Scientist: The target is a ubiquitin-like domain-containing protein from an Acidobacteriota bacterium: MSVTAIADHGFEVSDVTGQKVLSVSNVPDDVTVSDLVQGLVGRMRLPSNDAAGRPMSYHARLDREGRHLQGTERVRESLQPGDRLVLQPNVDAGSSRRSDGQV

The starting binder is a nanobody: EVQLVESGGGLVQPGGSLRLSCTASGMLINIKSMGWYRQAPGNQRELAATISSGGSTNYADSVKGRFTISRDKNTVYLQMNSLKPEDTAVYYCHLNKPLDPSMDLHYWGQGTQVTVSS

A model of the two together, with the target as the first chain:
Amino acid sequence: MSVTAIADHGFEVSDVTGQKVLSVSNVPDDVTVSDLVQGLVGRMRLPSNDAAGRPMSYHARLDREGRHLQGTERVRESLQPGDRLVLQPNVDAGSSRRSDGQV
Amino acid sequence: EVQLVESGGGLVQPGGSLRLSCTASGMLINIKSMGWYRQAPGNQRELAATISSGGSTNYADSVKGRFTISRDKNTVYLQMNSLKPEDTAVYYCHLNKPLDPSMDLHYWGQGTQVTVSS
């Protein structure tokens, strides 16, 4: 099985392991990627601190375009029904360890 | 987080009956609705039946009069009678909750196969 978001149920969001998956619909026009990510971290019970107790934050990777979304993008403008997002933790604010960057 | 576990699928002859069940666990406060969607090979996933938190039911035209959805707390049932070959599909349990702000979250089960064949 794999539950894939379809047009009637918006887009799919998962954690990096693929173990926590849900779909999101009815996103208001003014909701940004940053707003969405903040709302989902709590609902998906994603870690708020790393193993050393340091705060963690998250960004979203859009599968269809193979890119990390900027927090200021509007969800309704950047996402299509059936899209898949993966929520990935930010490791360090203002520095990058990987080509996918942190914003 | 919400997890959904389906059961009750199988192979049945036309005209037969099956009863699907789905139990939800996890963070179950403020459920808007639970229900069943189905997907036949090569088709889009489509609604079969839903039941709201207030008990209102909704059915696809193709199953009205043959399927009955019911809910007991965090378990939803789909009684499927007078089954036809066109009912052959994977049936997915579905749960809808609001997200704050007023966006909707949708959770899905793993799916259970229903096969209606002579």

Where do they meet?

Colleague: Mainly through the binder's CDR3, numbering each chain sequentially. Its residues 104 to 106 run along a target strand carrying Leu22, Ser23 and Ser25. Its Met103 rests against the target's Val24, Val27, Val31 and Leu36, and its Leu99 against a helix bearing Gly39, Leu40 and Arg43. All structures and binding effects here are computed, not measured.

Scientist: Categorise the first mutant, Ile29Ser with Leu99Phe and Pro101Met: affinity-enhancing, reducing or neutral?

Colleague: Predicted to be affinity-enhancing, so it becomes the incumbent. Phe99 covers the same helix residues as leucine, with a broader face. Met101 reaches the target's Val31 and Asp35, where proline made no steady contact. Position 29, in CDR1, stays off the target, and the binder's Pro98 loses a backbone hydrogen bond to Arg43. Extra packing may explain the gain, but no single swap can take the credit.

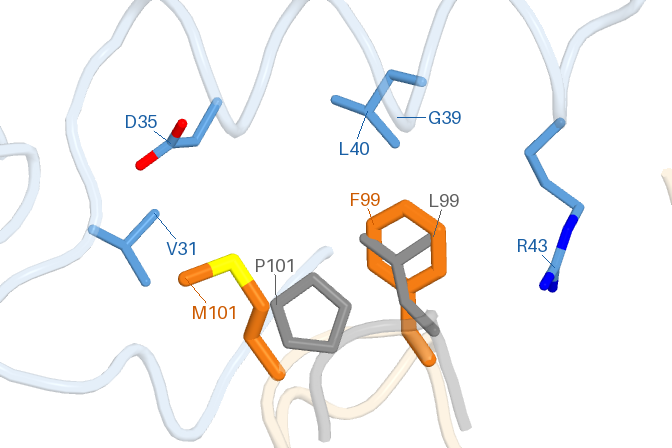
Leu99Phe and Pro101Met beside the target's Val31, Asp35, Gly39, Leu40 and Arg43, with old side chains gray, new ones orange and target residues blue. Dashes in these pictures mark polar contacts in a single prediction; the discussion ignores those that don't recur across predictions.

Scientist: Would Pro98Ser with Tyr107His make the binder better?

Colleague: Probably not; it looks far worse, and has no reliable pose. In the incumbent, Pro98 only grazes the target's Arg43, while Tyr107 lies against its Leu22. Serine could loosen the loop, and histidine offers leucine a smaller, more polar ring. Either might be responsible.

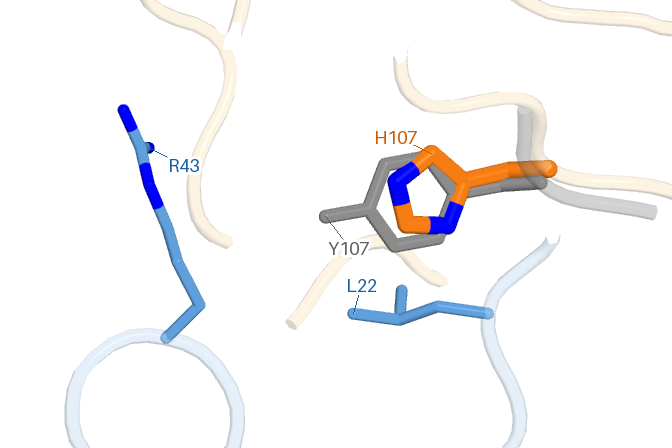
Tyr107His with the target's Leu22 and Arg43.

Scientist: Tell me if Leu105Tyr compromises binding.

Colleague: Yes, predicted binding is severely compromised. Leu105 nestles against the target's Arg43, where strand and helix lie side by side. The mutant cannot be placed with confidence, so I can only infer that tyrosine is too bulky there.

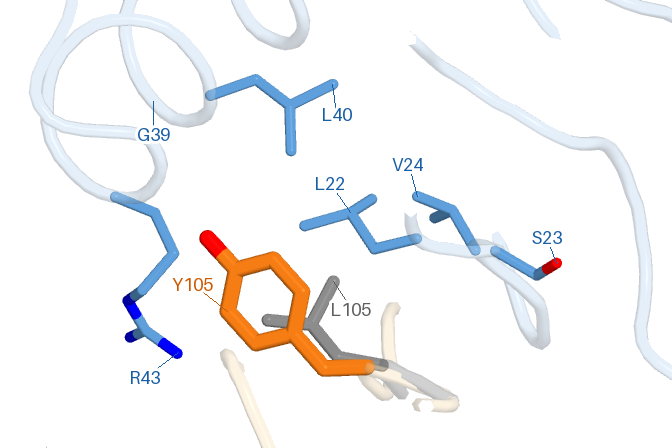
Leu105Tyr overlaid on the incumbent's pose, among the target's Leu22, Ser23, Val24, Gly39, Leu40 and Arg43.

Scientist: Is binding gained or reduced with Phe99Pro?

Colleague: Greatly reduced, in the prediction. Phenylalanine spans the target's Gly39, Leu40 and Arg43, whereas proline just brushes Arg43. Glycine has no side chain, so it leaves a flat spot on the helix that a ring can cover and proline probably cannot reach. The binder's Leu105 picks up the target's Val24, apparently too little to compensate.

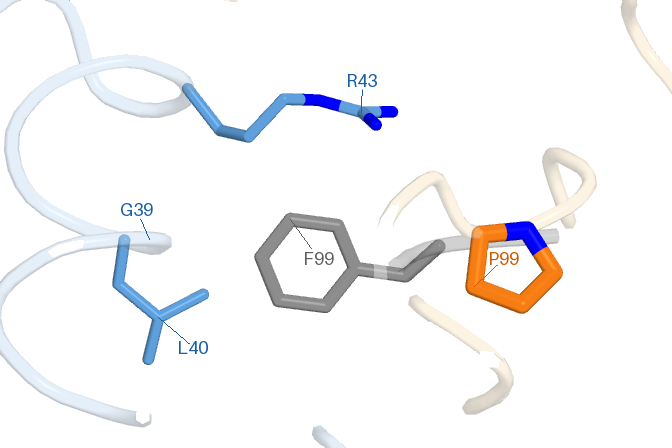
Phe99Pro opposite the target's Gly39, Leu40 and Arg43.

Scientist: How would you categorise Tyr107Thr?

Colleague: As affinity-reducing, by computation. Tyrosine's ring leans on the target's Leu22, and the short threonine hardly reaches it. That hydrophobic side chain probably loses useful cover.

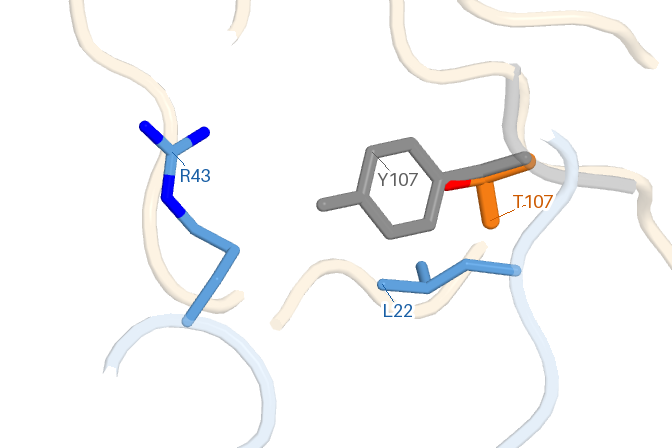
Tyr107Thr near the target's Leu22 and Arg43.

Scientist: Would Met103Glu improve the binder?

Colleague: Probably not; it looks much worse, with no dependable pose. Methionine fits among the target's Val24, Val27, Val31 and Leu36. Glutamate in the same place would have to shed water without finding a partner for its charge, which is the likely problem.

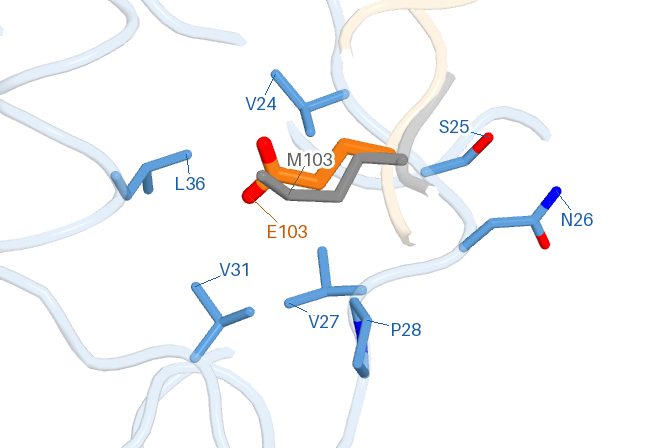
Met103Glu superimposed on the incumbent's pose, with the target's Val24 through Pro28, Val31 and Leu36.

Scientist: Tell me if Phe99Tyr with His106Asp compromises binding.

Colleague: Yes, heavily, according to the prediction. Tyr99 hydrogen-bonds to the backbone of the target's Gly39 instead of packing on it. Asp106 keeps histidine's hydrogen bonds to the target's Ser23 and Ser25 but loses its contact with His9. The pose also shifts: the binder's Ser102 meets the target's Pro28, while the binder's Glu1, Met27 and Lys97 all leave Arg43. This mutant alone cannot apportion the blame.

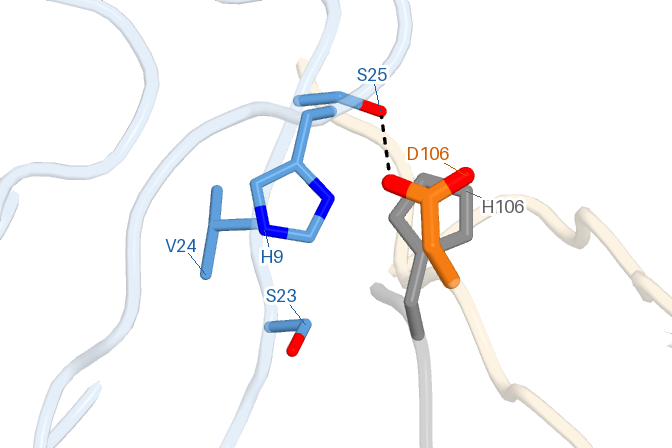
His106Asp with the target's His9, Ser23, Val24 and Ser25.

Scientist: Is binding gained or reduced with Phe99Tyr alone?

Colleague: Predicted binding is sharply reduced, and no trustworthy pose emerges. The only addition is a hydroxyl, which may be hard to accommodate where phenylalanine lies against the target's helix. This swap could therefore account for the previous loss, though that doesn't clear His106Asp.

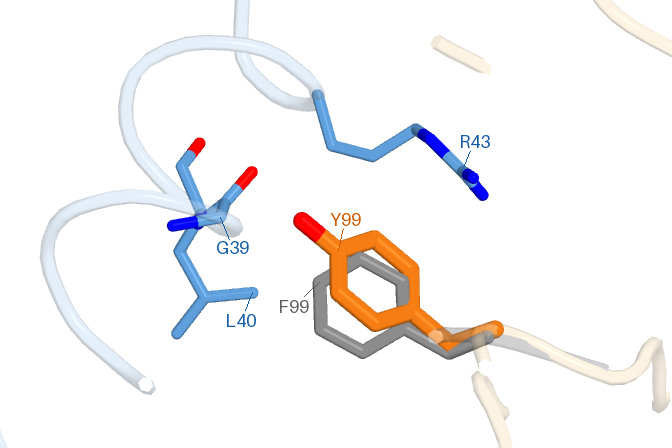
Phe99Tyr laid over the incumbent's pose, next to the target's Gly39, Leu40 and Arg43.

Scientist: Categorise His106Glu.

Colleague: Strongly affinity-reducing, as modelled, and its pose is uncertain. His106 pairs backbone to backbone with the target's Ser23, hydrogen-bonds to Ser25, and packs against His9 and Ser23. Glutamate could in principle keep the backbone pairing, so I suspect the missing ring or the added negative charge.

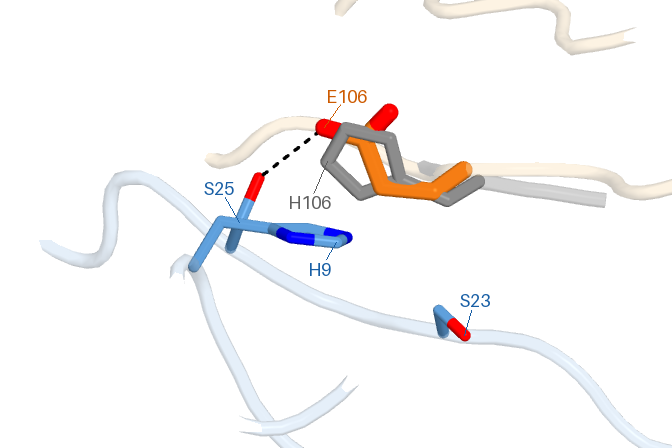
His106Glu beside the target's His9, Ser23 and Ser25.

Scientist: Would Asp104Glu make the binder better?

Colleague: Probably, yes, and this mutant takes over as the incumbent. Glu104 keeps the backbone pairing with the target's Ser25 but gives up aspartate's hydrogen bond and packing with Asn26. Instead, the backbone of the binder's Ser102 bonds to Asn26, and that of Pro98 to Arg43 again. The binder's Met27 moves from the target's Arg43 to Arg45. The longer side chain may let the loop settle more comfortably.

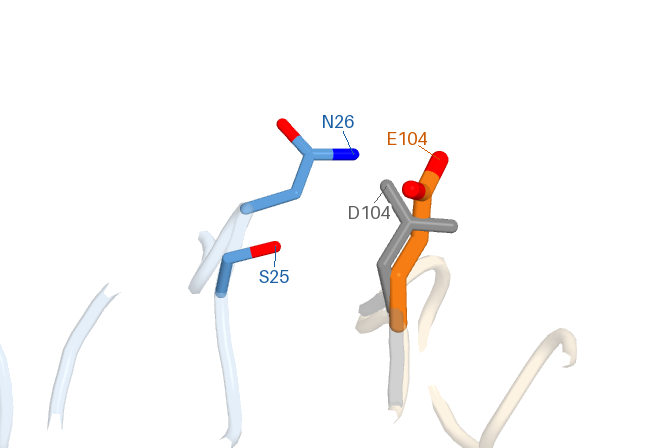
Asp104Glu alongside the target's Ser25 and Asn26.

Scientist: Tell me if Ser102Gly compromises binding.

Colleague: It doesn't; it strengthens predicted binding, giving a new incumbent. Both residues bond to the target's Asn26 through their backbone, so the contacts don't explain the gain. Glycine allows backbone angles that serine disfavors, which might ease this turn of CDR3.

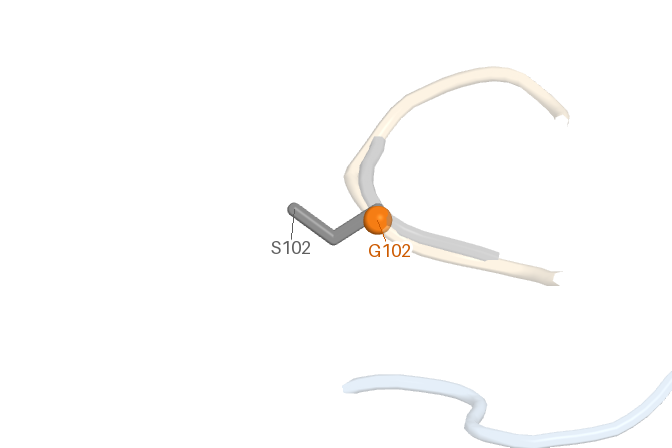
Ser102Gly, with no target residue near enough to be drawn.

Scientist: Is binding gained or reduced with Pro98Ala and Glu104Asn together?

Colleague: It is predicted to fall a long way. Asn104 still pairs with the backbone of the target's Ser25, but Ala98 lacks proline's backbone bond to Arg43. The binder's Met101 also loses the target's Asp35, and Met103 loses Val31. Proline may hold the loop in shape, since both mutants replacing it fare badly, but each carries a second swap.

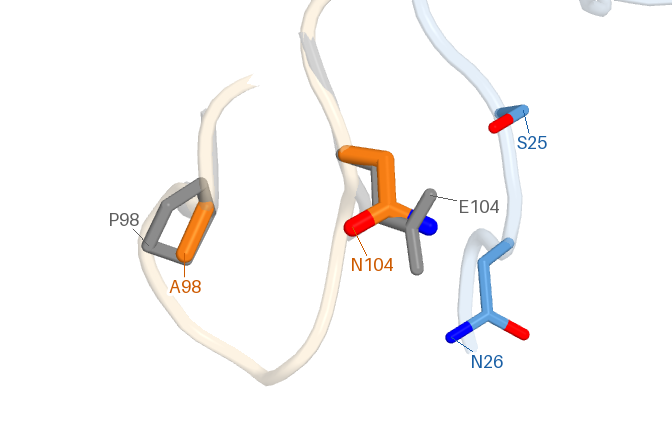
Glu104Asn and Pro98Ala, shown with the target's Ser25 and Asn26.

Scientist: Which category fits Leu105Ile with Tyr107Ile?

Colleague: Affinity-reducing, on the prediction. Ile105 keeps leucine's contacts with the target's Leu22 and Arg43, but Ile107 scarcely meets Leu22, and the binder's Met27 comes off the target's Arg45. The resemblance to Tyr107Thr suggests that hydrophobicity alone cannot replace the ring's reach, although Ile105 may contribute too.

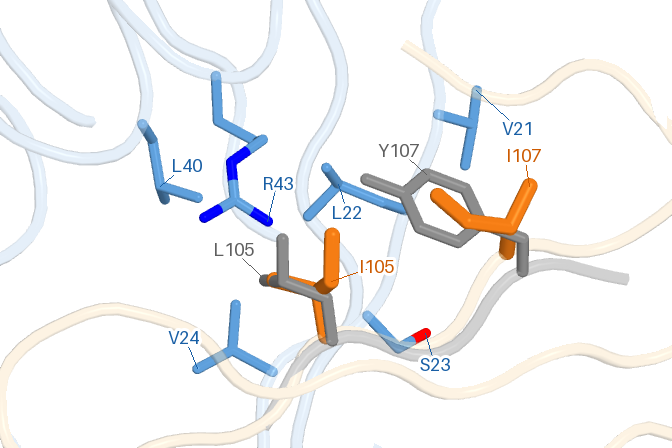
Leu105Ile and Tyr107Ile with the target's Val21 through Val24, Leu40 and Arg43.

Scientist: Would Gly54Ser make the binder better?

Colleague: Probably not; it looks essentially unchanged, so the incumbent stays. This CDR2 position makes no lasting contact with the target as either residue, and a small addition there presumably has little to affect.

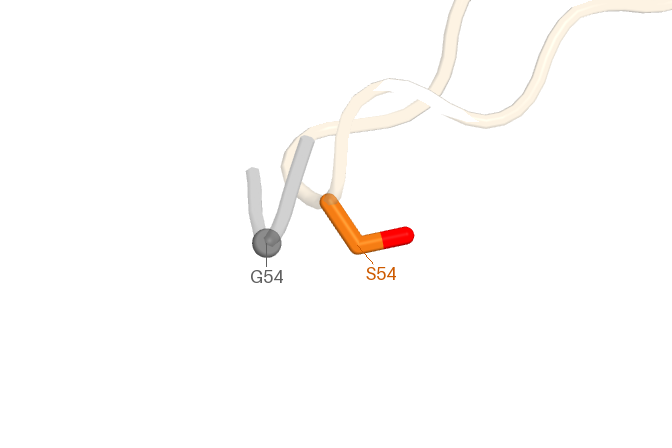
Gly54Ser, with no target residue within drawing range.

Scientist: Tell me if Ser52Lys with Asp100Met compromises binding.

Colleague: It doesn't; binding is expected to strengthen, and both swaps enter the incumbent. Position 52, in CDR2, stays clear of the target. Asp100 skims the target's Gly39 and Arg43, Met100 skims Asp35 and Gly39, and the binder's Met101 loses its packing on Asp35. Those contacts offer little explanation. Removing a negative charge near Asp35 might help, as might the more positive charge overall, but the swaps aren't separated.

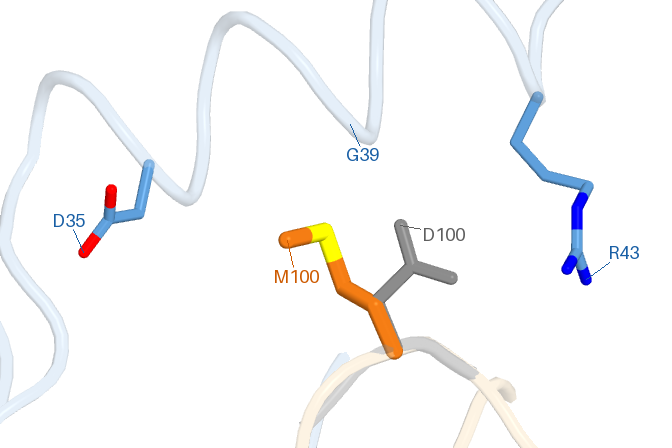
Asp100Met near the target's Asp35, Gly39 and Arg43.

Scientist: On this incumbent, is binding gained or reduced with Phe99Tyr?

Colleague: Reduced, the prediction says, though less steeply than before. Tyr99 hydrogen-bonds to the backbone of the target's Gly39 and keeps Leu40, but no longer packs on Gly39 or Arg43. The binder's Met103 loses the target's Val31 and Leu36, and Leu105 loses Leu22. Satisfying the hydroxyl seems to cost packing across the site.

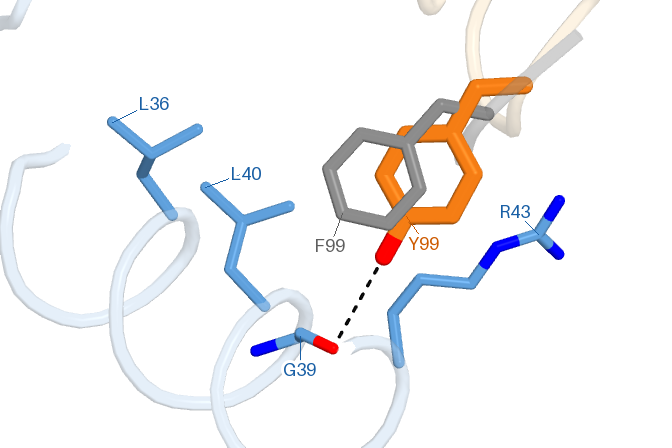
Phe99Tyr with the target's Leu36, Gly39, Leu40 and Arg43.

Scientist: Which design is best overall?

Colleague: The one carrying Ile29Ser, Ser52Lys, Leu99Phe, Asp100Met, Pro101Met, Ser102Gly and Asp104Glu. It has a confidently modelled interface and is predicted to bind far better than the starting nanobody.

Its sequence is: EVQLVESGGGLVQPGGSLRLSCTASGMLSNIKSMGWYRQAPGNQRELAATIKSGGSTNYADSVKGRFTISRDKNTVYLQMNSLKPEDTAVYYCHLNKPFMMGMELHYWGQGTQVTVSS

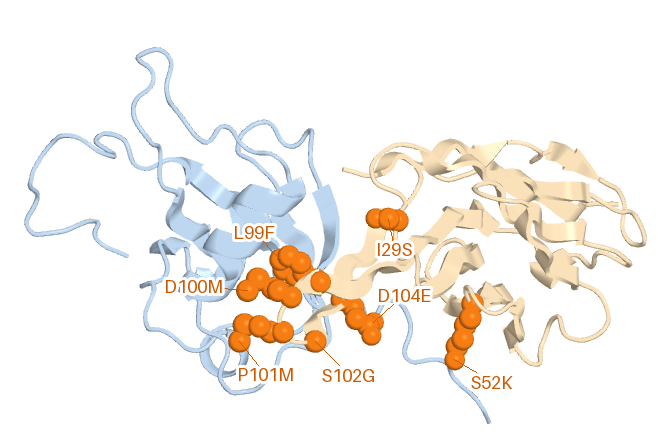
The whole final complex, with the target pale blue, the binder pale orange and side chains that differ from the start as orange spheres.

Scientist: So what does this target want from a binder?

Colleague: The predictions favor a CDR3 that pairs with the target's strand and covers the hydrophobic surface beside it. The pairing comes from the binder's Glu104 and His106, opposite Ser25 and Ser23. Glutamate is preferred to aspartate at 104, and glycine to serine at 102. His106 also meets the target's His9, as do the framework's Tyr37 and Trp108.

For the cover, they favor phenylalanine at 99 over the target's Gly39, Leu40 and Arg43, methionine at 103 among its valines and Leu36, leucine at 105 against Leu22 and Arg43, and tyrosine at 107 on Leu22. Proline at 98 and methionines at 100 and 101 belong to the best design, though their separate effects are unknown.

They disfavor acidic side chains at 103 and 106, tyrosine's bulk at 105, short branched residues at 107, and proline or tyrosine at 99, where even a new hydrogen bond doesn't appear to repay the lost packing.